User: The target is a GCN5-related N-acetyltransferase from Aliicoccus persicus.

Target sequence: MDIITANTDELYEQCLDIRFKVFVDEQKVPKNEEVDQFEKECTHFLVKIDDEYVGTARFRAKSENTVKVERVAVHSAYRGRGIGFKLMEHMHEVAKINGYTYAVLGAQVHAVKFYESLGYEIDSDIFLDAGIEHYMMKKSL

Starting binder: QPAGAGDLTRAEALARLEAILEARSDEERIRLINEFYPEMEEWGFDPGFGPLESVLRDFEEMVERLR

Backbone model:
Amino acid sequence: MDIITANTDELYEQCLDIRFKVFVDEQKVPKNEEVDQFEKECTHFLVKIDDEYVGTARFRAKSENTVKVERVAVHSAYRGRGIGFKLMEHMHEVAKINGYTYAVLGAQVHAVKFYESLGYEIDSDIFLDAGIEHYMMKKSL
Amino acid sequence: QPAGAGDLTRAEALARLEAILEARSDEERIRLINEFYPEMEEWGFDPGFGPLESVLRDFEEMVERLR
């Protein structure tokens, strides 16, 4: 398993392909909402297994010291293998090497313990996003 | 995997997945997922990467593999 930065247009299109399968096709996110204004300022990542791209995520600077992790997706056929956990660890290391000291994300409430195992802590009250309960969570890098 | 204090056997992991799937409400499923996650991490499930319905579908597939 290799985790790489998507630093070409061709690799970025692979990130979008996975995001469309997971967020648009499975989760029914409107296609015009999945691609947003932050695409070019994000660092995008790909997980590669046996010449197949099976996972993606991105982060962007939220401030000088903080990245926001977004768009974490693993292809349905590859879930349950710890791939998402390894992808998160890789992104945290890249962000740390690049001088960031914090990472933040929005977590659905069923996933709080999962993100706590990655070193995140709850950093807000519950809020609704698309009618689903979330916490903002924050990690020191 | 060899048992230590707190390590799950296959049968114990299966029982936890079944308890989540058989719960009476999504509120109970959310509580059980968070209660069980630390011990279930070694079985590779990733509850943070989709809505609850997708996570439960993934758990159904894990149950089929473990049975």
């Amino acid at each position: 398993m290799d985790i790489i930065t998507a630093n070409t247009d061709e690799l970025y299109e692979q990130c979008l392909d996975i995001r469309f399968k997971v967020f648009v096709d499975e989760q029914k996110v409107p296609k015009n909402e999945e691609v947003d204004q932050f695409e070019k300022e994000c660092t995008h990542f790909l997980v590669k297994i046996d010449d197949e791209y099976v996972g993606t995520a991105r982060f962007r600077a939220k401030s000088e010291n903080t990245v926001k992790v977004e768009r974490v997706a693993v292809h349905s056929a590859y879930r349950g293998r710890g791939i998402g956990f390894k992808l998160m660890e890789h992104m945290h290391e890249v962000a740390k090497i690049n001088g960031y000291t914090y990472a933040v994300l929005g977590a659905q409430v069923h996933a709080v313990k999962f993100y706590e195992s990655l070193g995140y802590e709850i950093d807000s009250d519950i809020f609704l996003d698309a009618g689903i309960e979330h916490y903002m969570m924050k990690k020191s890098l | 995997q060899p048992a230590g204090a707190g390590d799950l056997t296959r049968a114990e992991a299966l029982a936890r997945l079944e308890a989540i799937l058989e719960a009476r409400s999504d509120e109970e499923r959310i509580r059980l997922i968070n209660e069980f996650y630390p011990e279930m991490e070694e079985w590779g499930f990733d509850p943070g990467f989709g809505p609850l319905e997708s996570v439960l579908r993934d758990f159904e597939e894990m149950v089929e593999r473990l049975r």

Every structure and binding outcome here comes from prediction, not measurement.

In the first trial, what does the binder swap N34D do?

Expert: N34D is predicted to weaken binding greatly. N34, in the binder's second helix, hydrogen-bonds to the backbone of target V109, V112 and K113. With aspartate, the binder has no reliable placement. Asparagine's amide can donate hydrogen bonds and aspartate's carboxylate cannot, which may explain the loss. The start remains the running best.

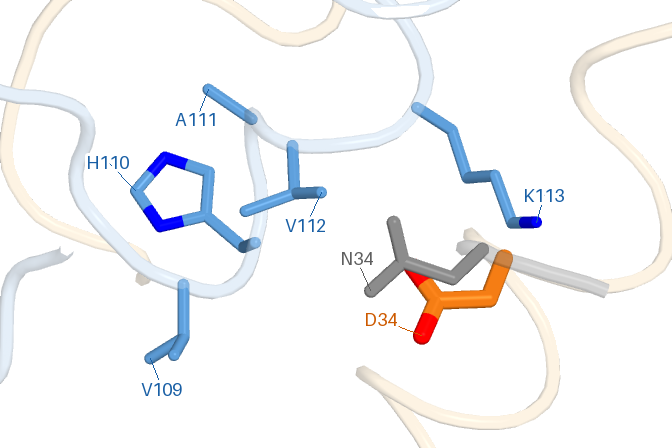
N34D beside target V109 to K113, with the old side chain gray, the new one orange and target residues blue. Here and below, any dashes link polar atoms that lie close in one sampled model; a bond that most other predictions lack is treated as absent in the text.

User: What about I30F?

Expert: The predicted effect is strongly negative. Binder I30, also in the second helix, rests against target V109 and H110, while the variant finds no convincing fit. Phenylalanine keeps the position hydrophobic, so its larger, flat shape is the likelier problem.

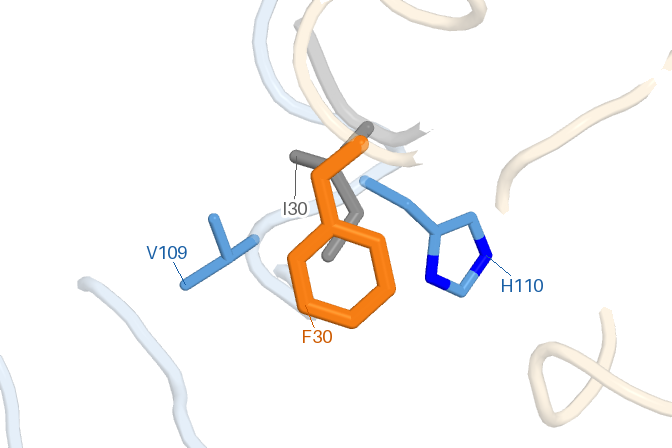
I30F with target V109 and H110.

User: How does N34L fare?

Expert: It is predicted to be highly deleterious, and the docking becomes uncertain. Leucine is close to asparagine in size but has no polar group to offer the target backbone, suggesting that filling the space is not enough.

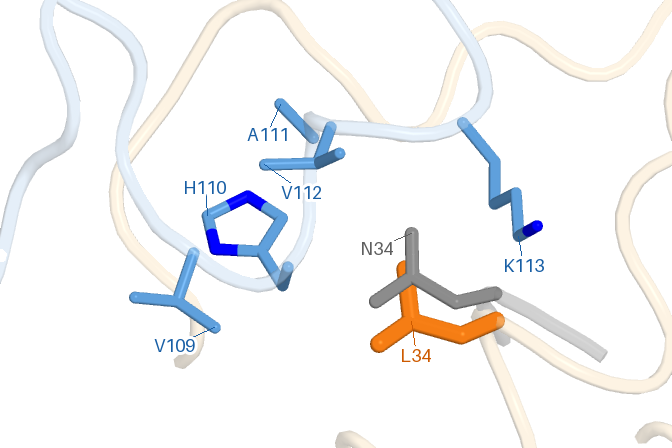
N34L next to target V109 to K113.

User: And P51H+L52T?

Expert: Together they are predicted to weaken binding sharply. Binder loop residue P51 touches target Q27, and L52, in the third helix, lies against target H110. No clear complex emerges after the swaps. Losing proline's rigidity or leucine's nonpolar reach could be responsible, but this trial cannot separate them.

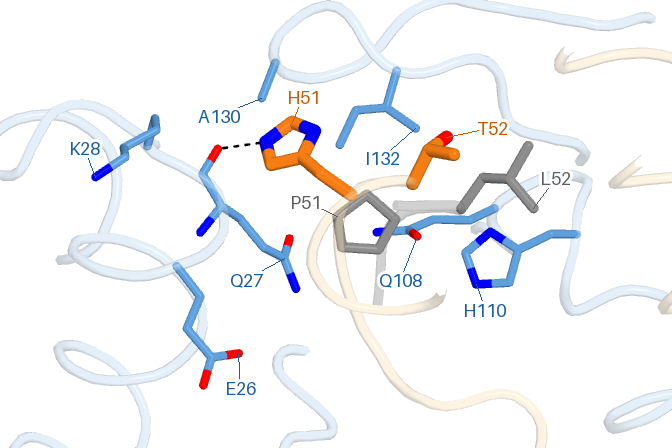
P51H+L52T with target residues including Q27, Q108 and H110.

User: What happens with D46H?

Expert: The predicted effect is large and negative. D46 sits in the binder's loop against target G82, and the histidine variant cannot be placed with confidence. A short, acidic side chain may suit the exposed backbone of this glycine-rich stretch better than a bulky ring.

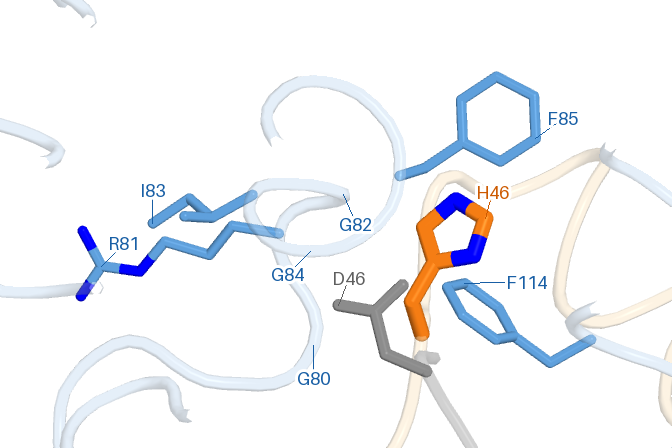
D46H with target G80 to F85 and F114.

User: What does N34D+F45M give?

Expert: The pair is predicted to be very deleterious, with no dependable bound arrangement. It removes the amide that bonds to the target backbone and alters binder loop residue F45, which only grazes target G80. Since N34D alone is already very damaging, the effect of F45M remains unknown.

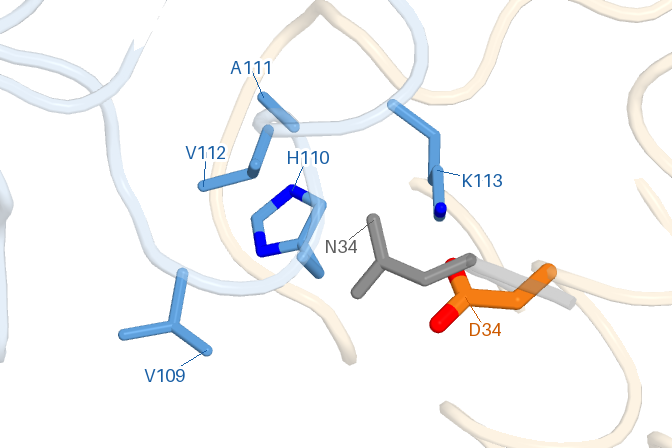
The N34D swap of this pair, with target V109 to K113.

User: How about D58R?

Expert: D58R is predicted to weaken binding substantially. D58, in the binder's third helix, forms a salt bridge with target R79. Reversing the charge plausibly turns attraction into repulsion, although the variant's position is too uncertain to show this.

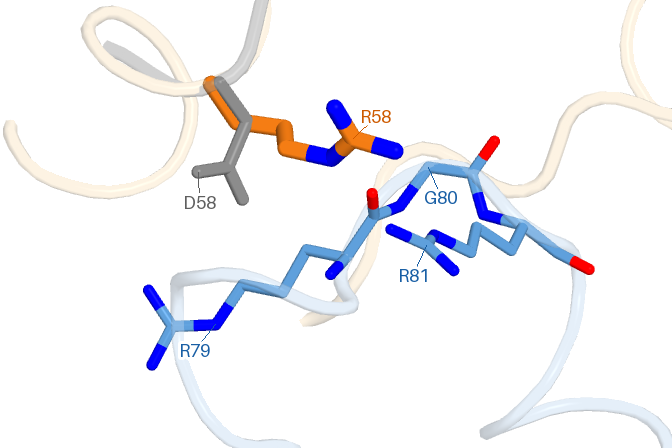
D58R laid onto the earlier design's pose, near target R79, G80 and R81.

User: What comes of I30E+E41D?

Expert: A strongly negative effect is predicted, and the binder has no settled position. I30E puts a charge where a nonpolar side chain meets target V109 and H110. E41D shortens a second-helix residue that only brushes target F85 and S117. The first looks more disruptive, but neither is isolated.

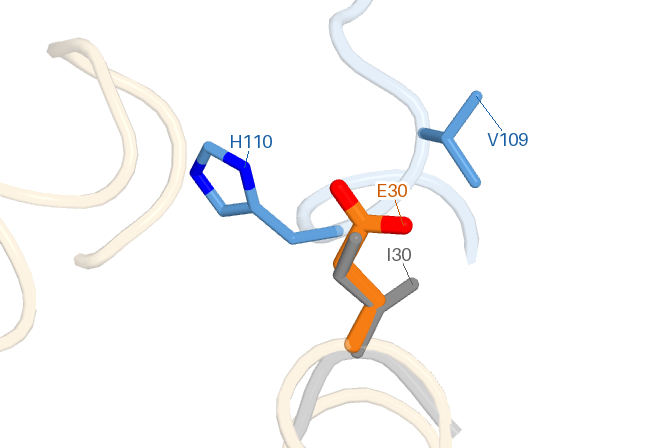
I30E with target V109 and H110.

User: And N34T+F49P?

Expert: These swaps are predicted to weaken binding severely, leaving no trustworthy complex. Binder loop residue F49 nestles among target V72, G84, M88 and F114. Proline would remove that aromatic packing and constrain the loop, while threonine may be too short to reproduce N34's hydrogen bonds. Either could account for the result.

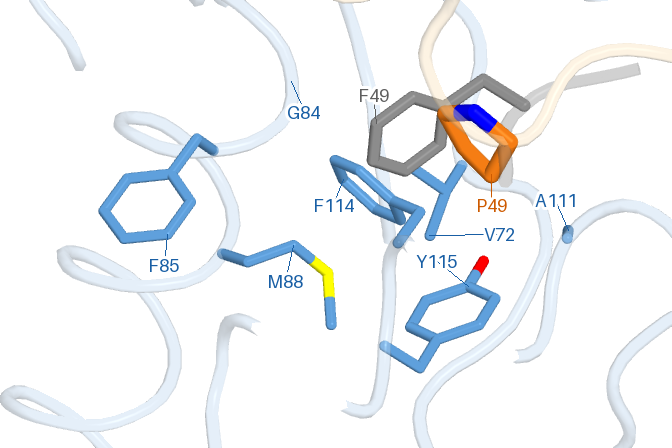
F49P among target residues including V72, G84, M88 and F114.

User: What is the effect of N34Q+G48M?

Expert: It is predicted to be highly deleterious, and no well-defined interface remains. Glutamine keeps N34's amide but extends it by one carbon, perhaps spoiling its alignment. Binder G48 hydrogen-bonds through its backbone to target Y115, and methionine might crowd that part of the loop. Their separate shares are unknown.

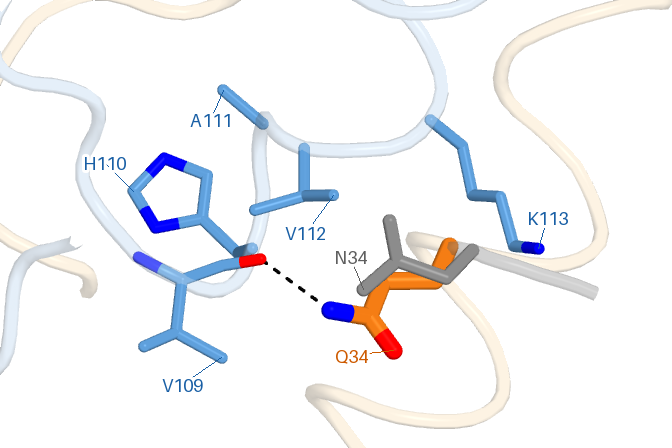
N34Q alongside target V109 to K113.

User: What does F49I do?

Expert: The predicted effect is negative, though milder than in the earlier trials. Isoleucine contacts target A73 and V74 in place of phenylalanine's partners V72, G84, M88 and F114. The smaller, branched side chain probably cannot fill the space the ring occupies.

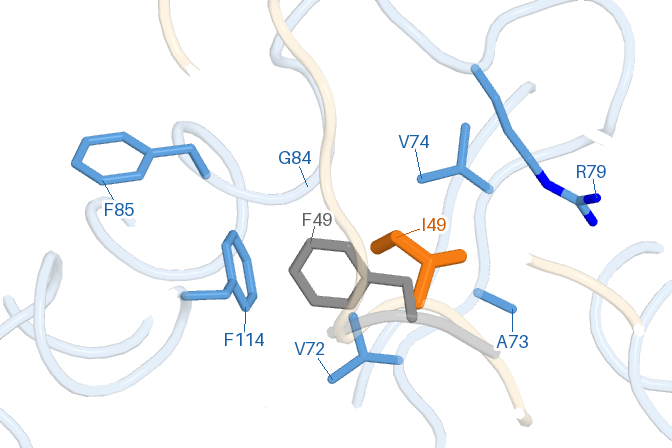
F49I with target residues including V72, A73, V74, G84 and F114.

User: How does I30L turn out?

Expert: I30L is predicted to weaken binding greatly. The packing against target V109 and H110 gives way to an unresolved placement. Leucine and isoleucine have the same atoms but branch differently, so this result, alongside I30F, suggests that exact shape matters. No swap has been kept so far.

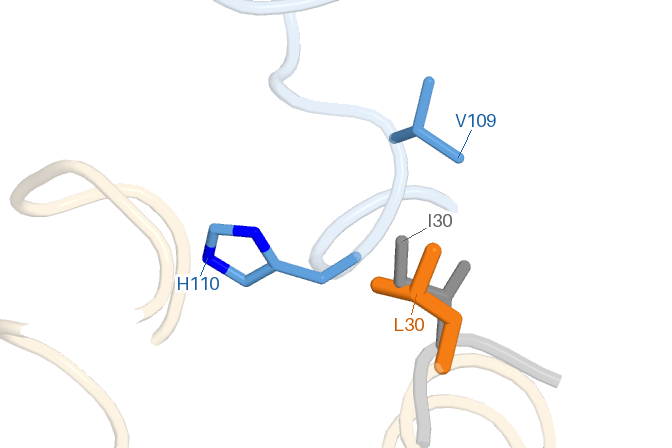
I30L beside target V109 and H110.

User: What about G50R?

Expert: G50R is predicted to strengthen binding, and it becomes the running best. This binder loop position keeps its backbone hydrogen bond to target H110, and the new side chain lies against target R79 despite their shared positive charge. Binder F49 now packs against target Y115 and takes over G48's backbone hydrogen bond to it. Meanwhile, binder G44 loses its backbone bond to target R81, and D58 its salt bridge to R79. The added packing, or a less flexible loop, may outweigh these costs, but the contacts do not settle it.

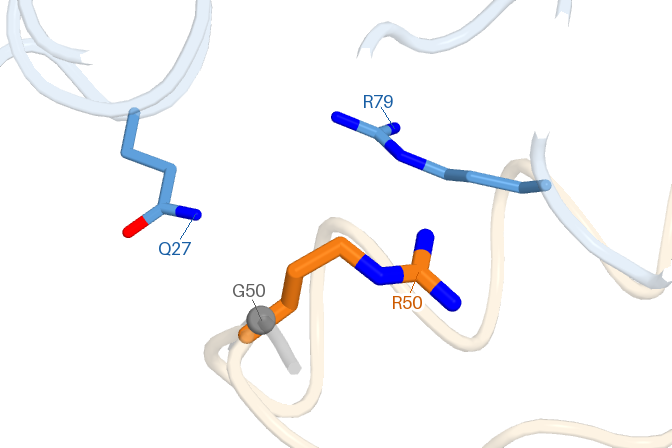
G50R with target Q27 and R79.

User: With G50R in place, what does F59Y+M62Q do?

Expert: The pair is predicted to be beneficial, and both swaps join the running best. Both sit in the binder's third helix, where neither original residue has a lasting target contact. Y59 still has none, but Q62 hydrogen-bonds to the backbone of target R79. Elsewhere, binder E41 gains packing against target F85, G44 gains backbone bonds to target R81 and G82, and Y37 loses a hydrogen bond to target S117. Glutamine's amide offers a plausible explanation, though neither swap can be credited alone.

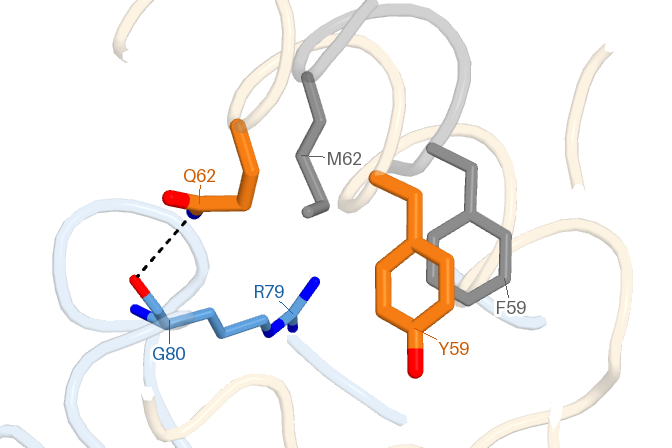
F59Y+M62Q with target R79 and G80.

User: What happens when G48N is added?

Expert: The predicted effect is strongly negative, so it is not kept. Binder G48 lightly touches target A111, F114 and Y115, whereas asparagine presses against F114. Binder N34 gains contact with target H110, and F49 a backbone bond to target Q27. However, binder P38, E41 and G44 lose their respective contacts with target K113, F85 and R81. A side chain here may force the loop to shift, which would also fit the trial containing G48M.

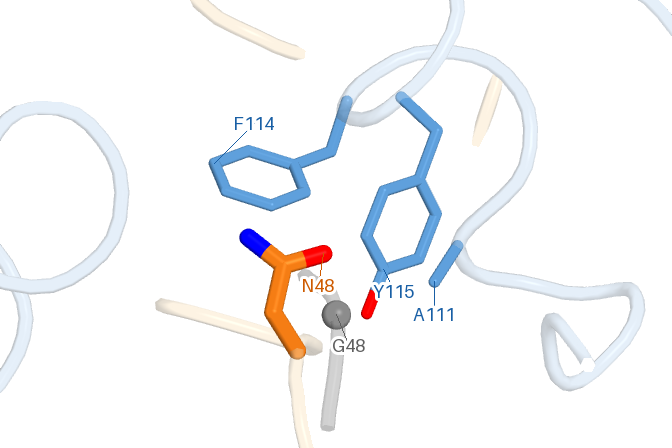
G48N with target A111, F114 and Y115.

User: And E42D+E60R?

Expert: Against the running best, this pair is predicted to be highly deleterious, and it is dropped. Neither binder E42, in the second helix, nor E60, in the third, consistently touches the target, yet the variant has no credible docking. The contacts do not explain this; altered helix stability or charge balance is only a possibility.

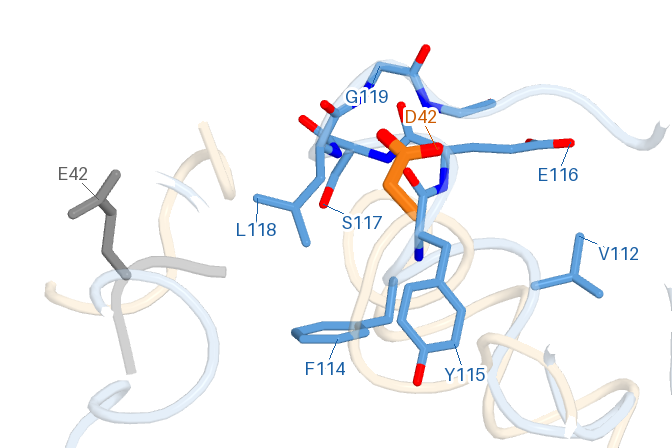
E42D laid onto the earlier design's pose, with target V112 and F114 to Y120.

User: Which design is best overall, and what does this target want from a binder?

Expert: The best carries G50R+F59Y+M62Q and is predicted to bind far more strongly than the start, with a confidently modelled interface.

Final binder: QPAGAGDLTRAEALARLEAILEARSDEERIRLINEFYPEMEEWGFDPGFRPLESVLRDYEEQVERLR

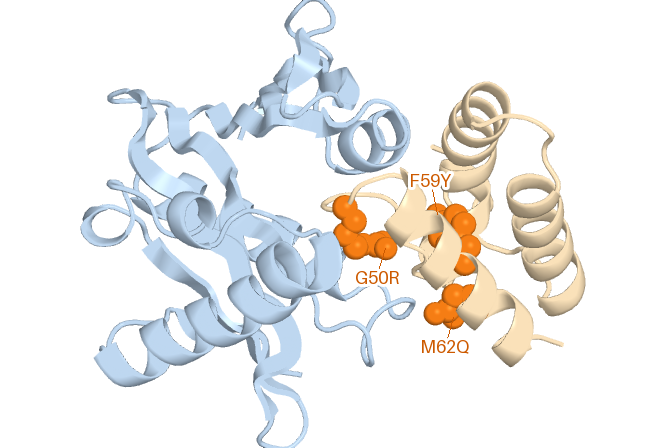
The whole final complex, with the target pale blue, the binder pale orange and the side chains changed by G50R+F59Y+M62Q as orange spheres.

Along target V109 to F114, the predictions favor close packing and a precisely placed amide. Binder I30, I33 and L52 gather around target H110, Y37 lies against target K113 and F114, and N34 hydrogen-bonds to the target backbone.

In the binder's loop, they favor glycine at 48 and an aromatic F49 reaching target V72, G84, M88, F114 and Y115. They also favor the short, acidic D46, which in the final model bonds to the backbone of target G84 and F85. Backbone hydrogen bonds from binder G44, P47, F49 and R50 further tie the loop to the target.

Around target R79, the favored combination is binder R50 for packing, D58 for a salt bridge that is present again in the final model, and Q62 for a bond to the backbone, although Q62 is tested only alongside Y59.

The predictions argue against reshaping I30, removing N34's amide, putting histidine at 46, adding a side chain at 48, shrinking F49 or reversing D58's charge. Even conservative swaps, or swaps with no direct target contact, can sharply weaken predicted binding.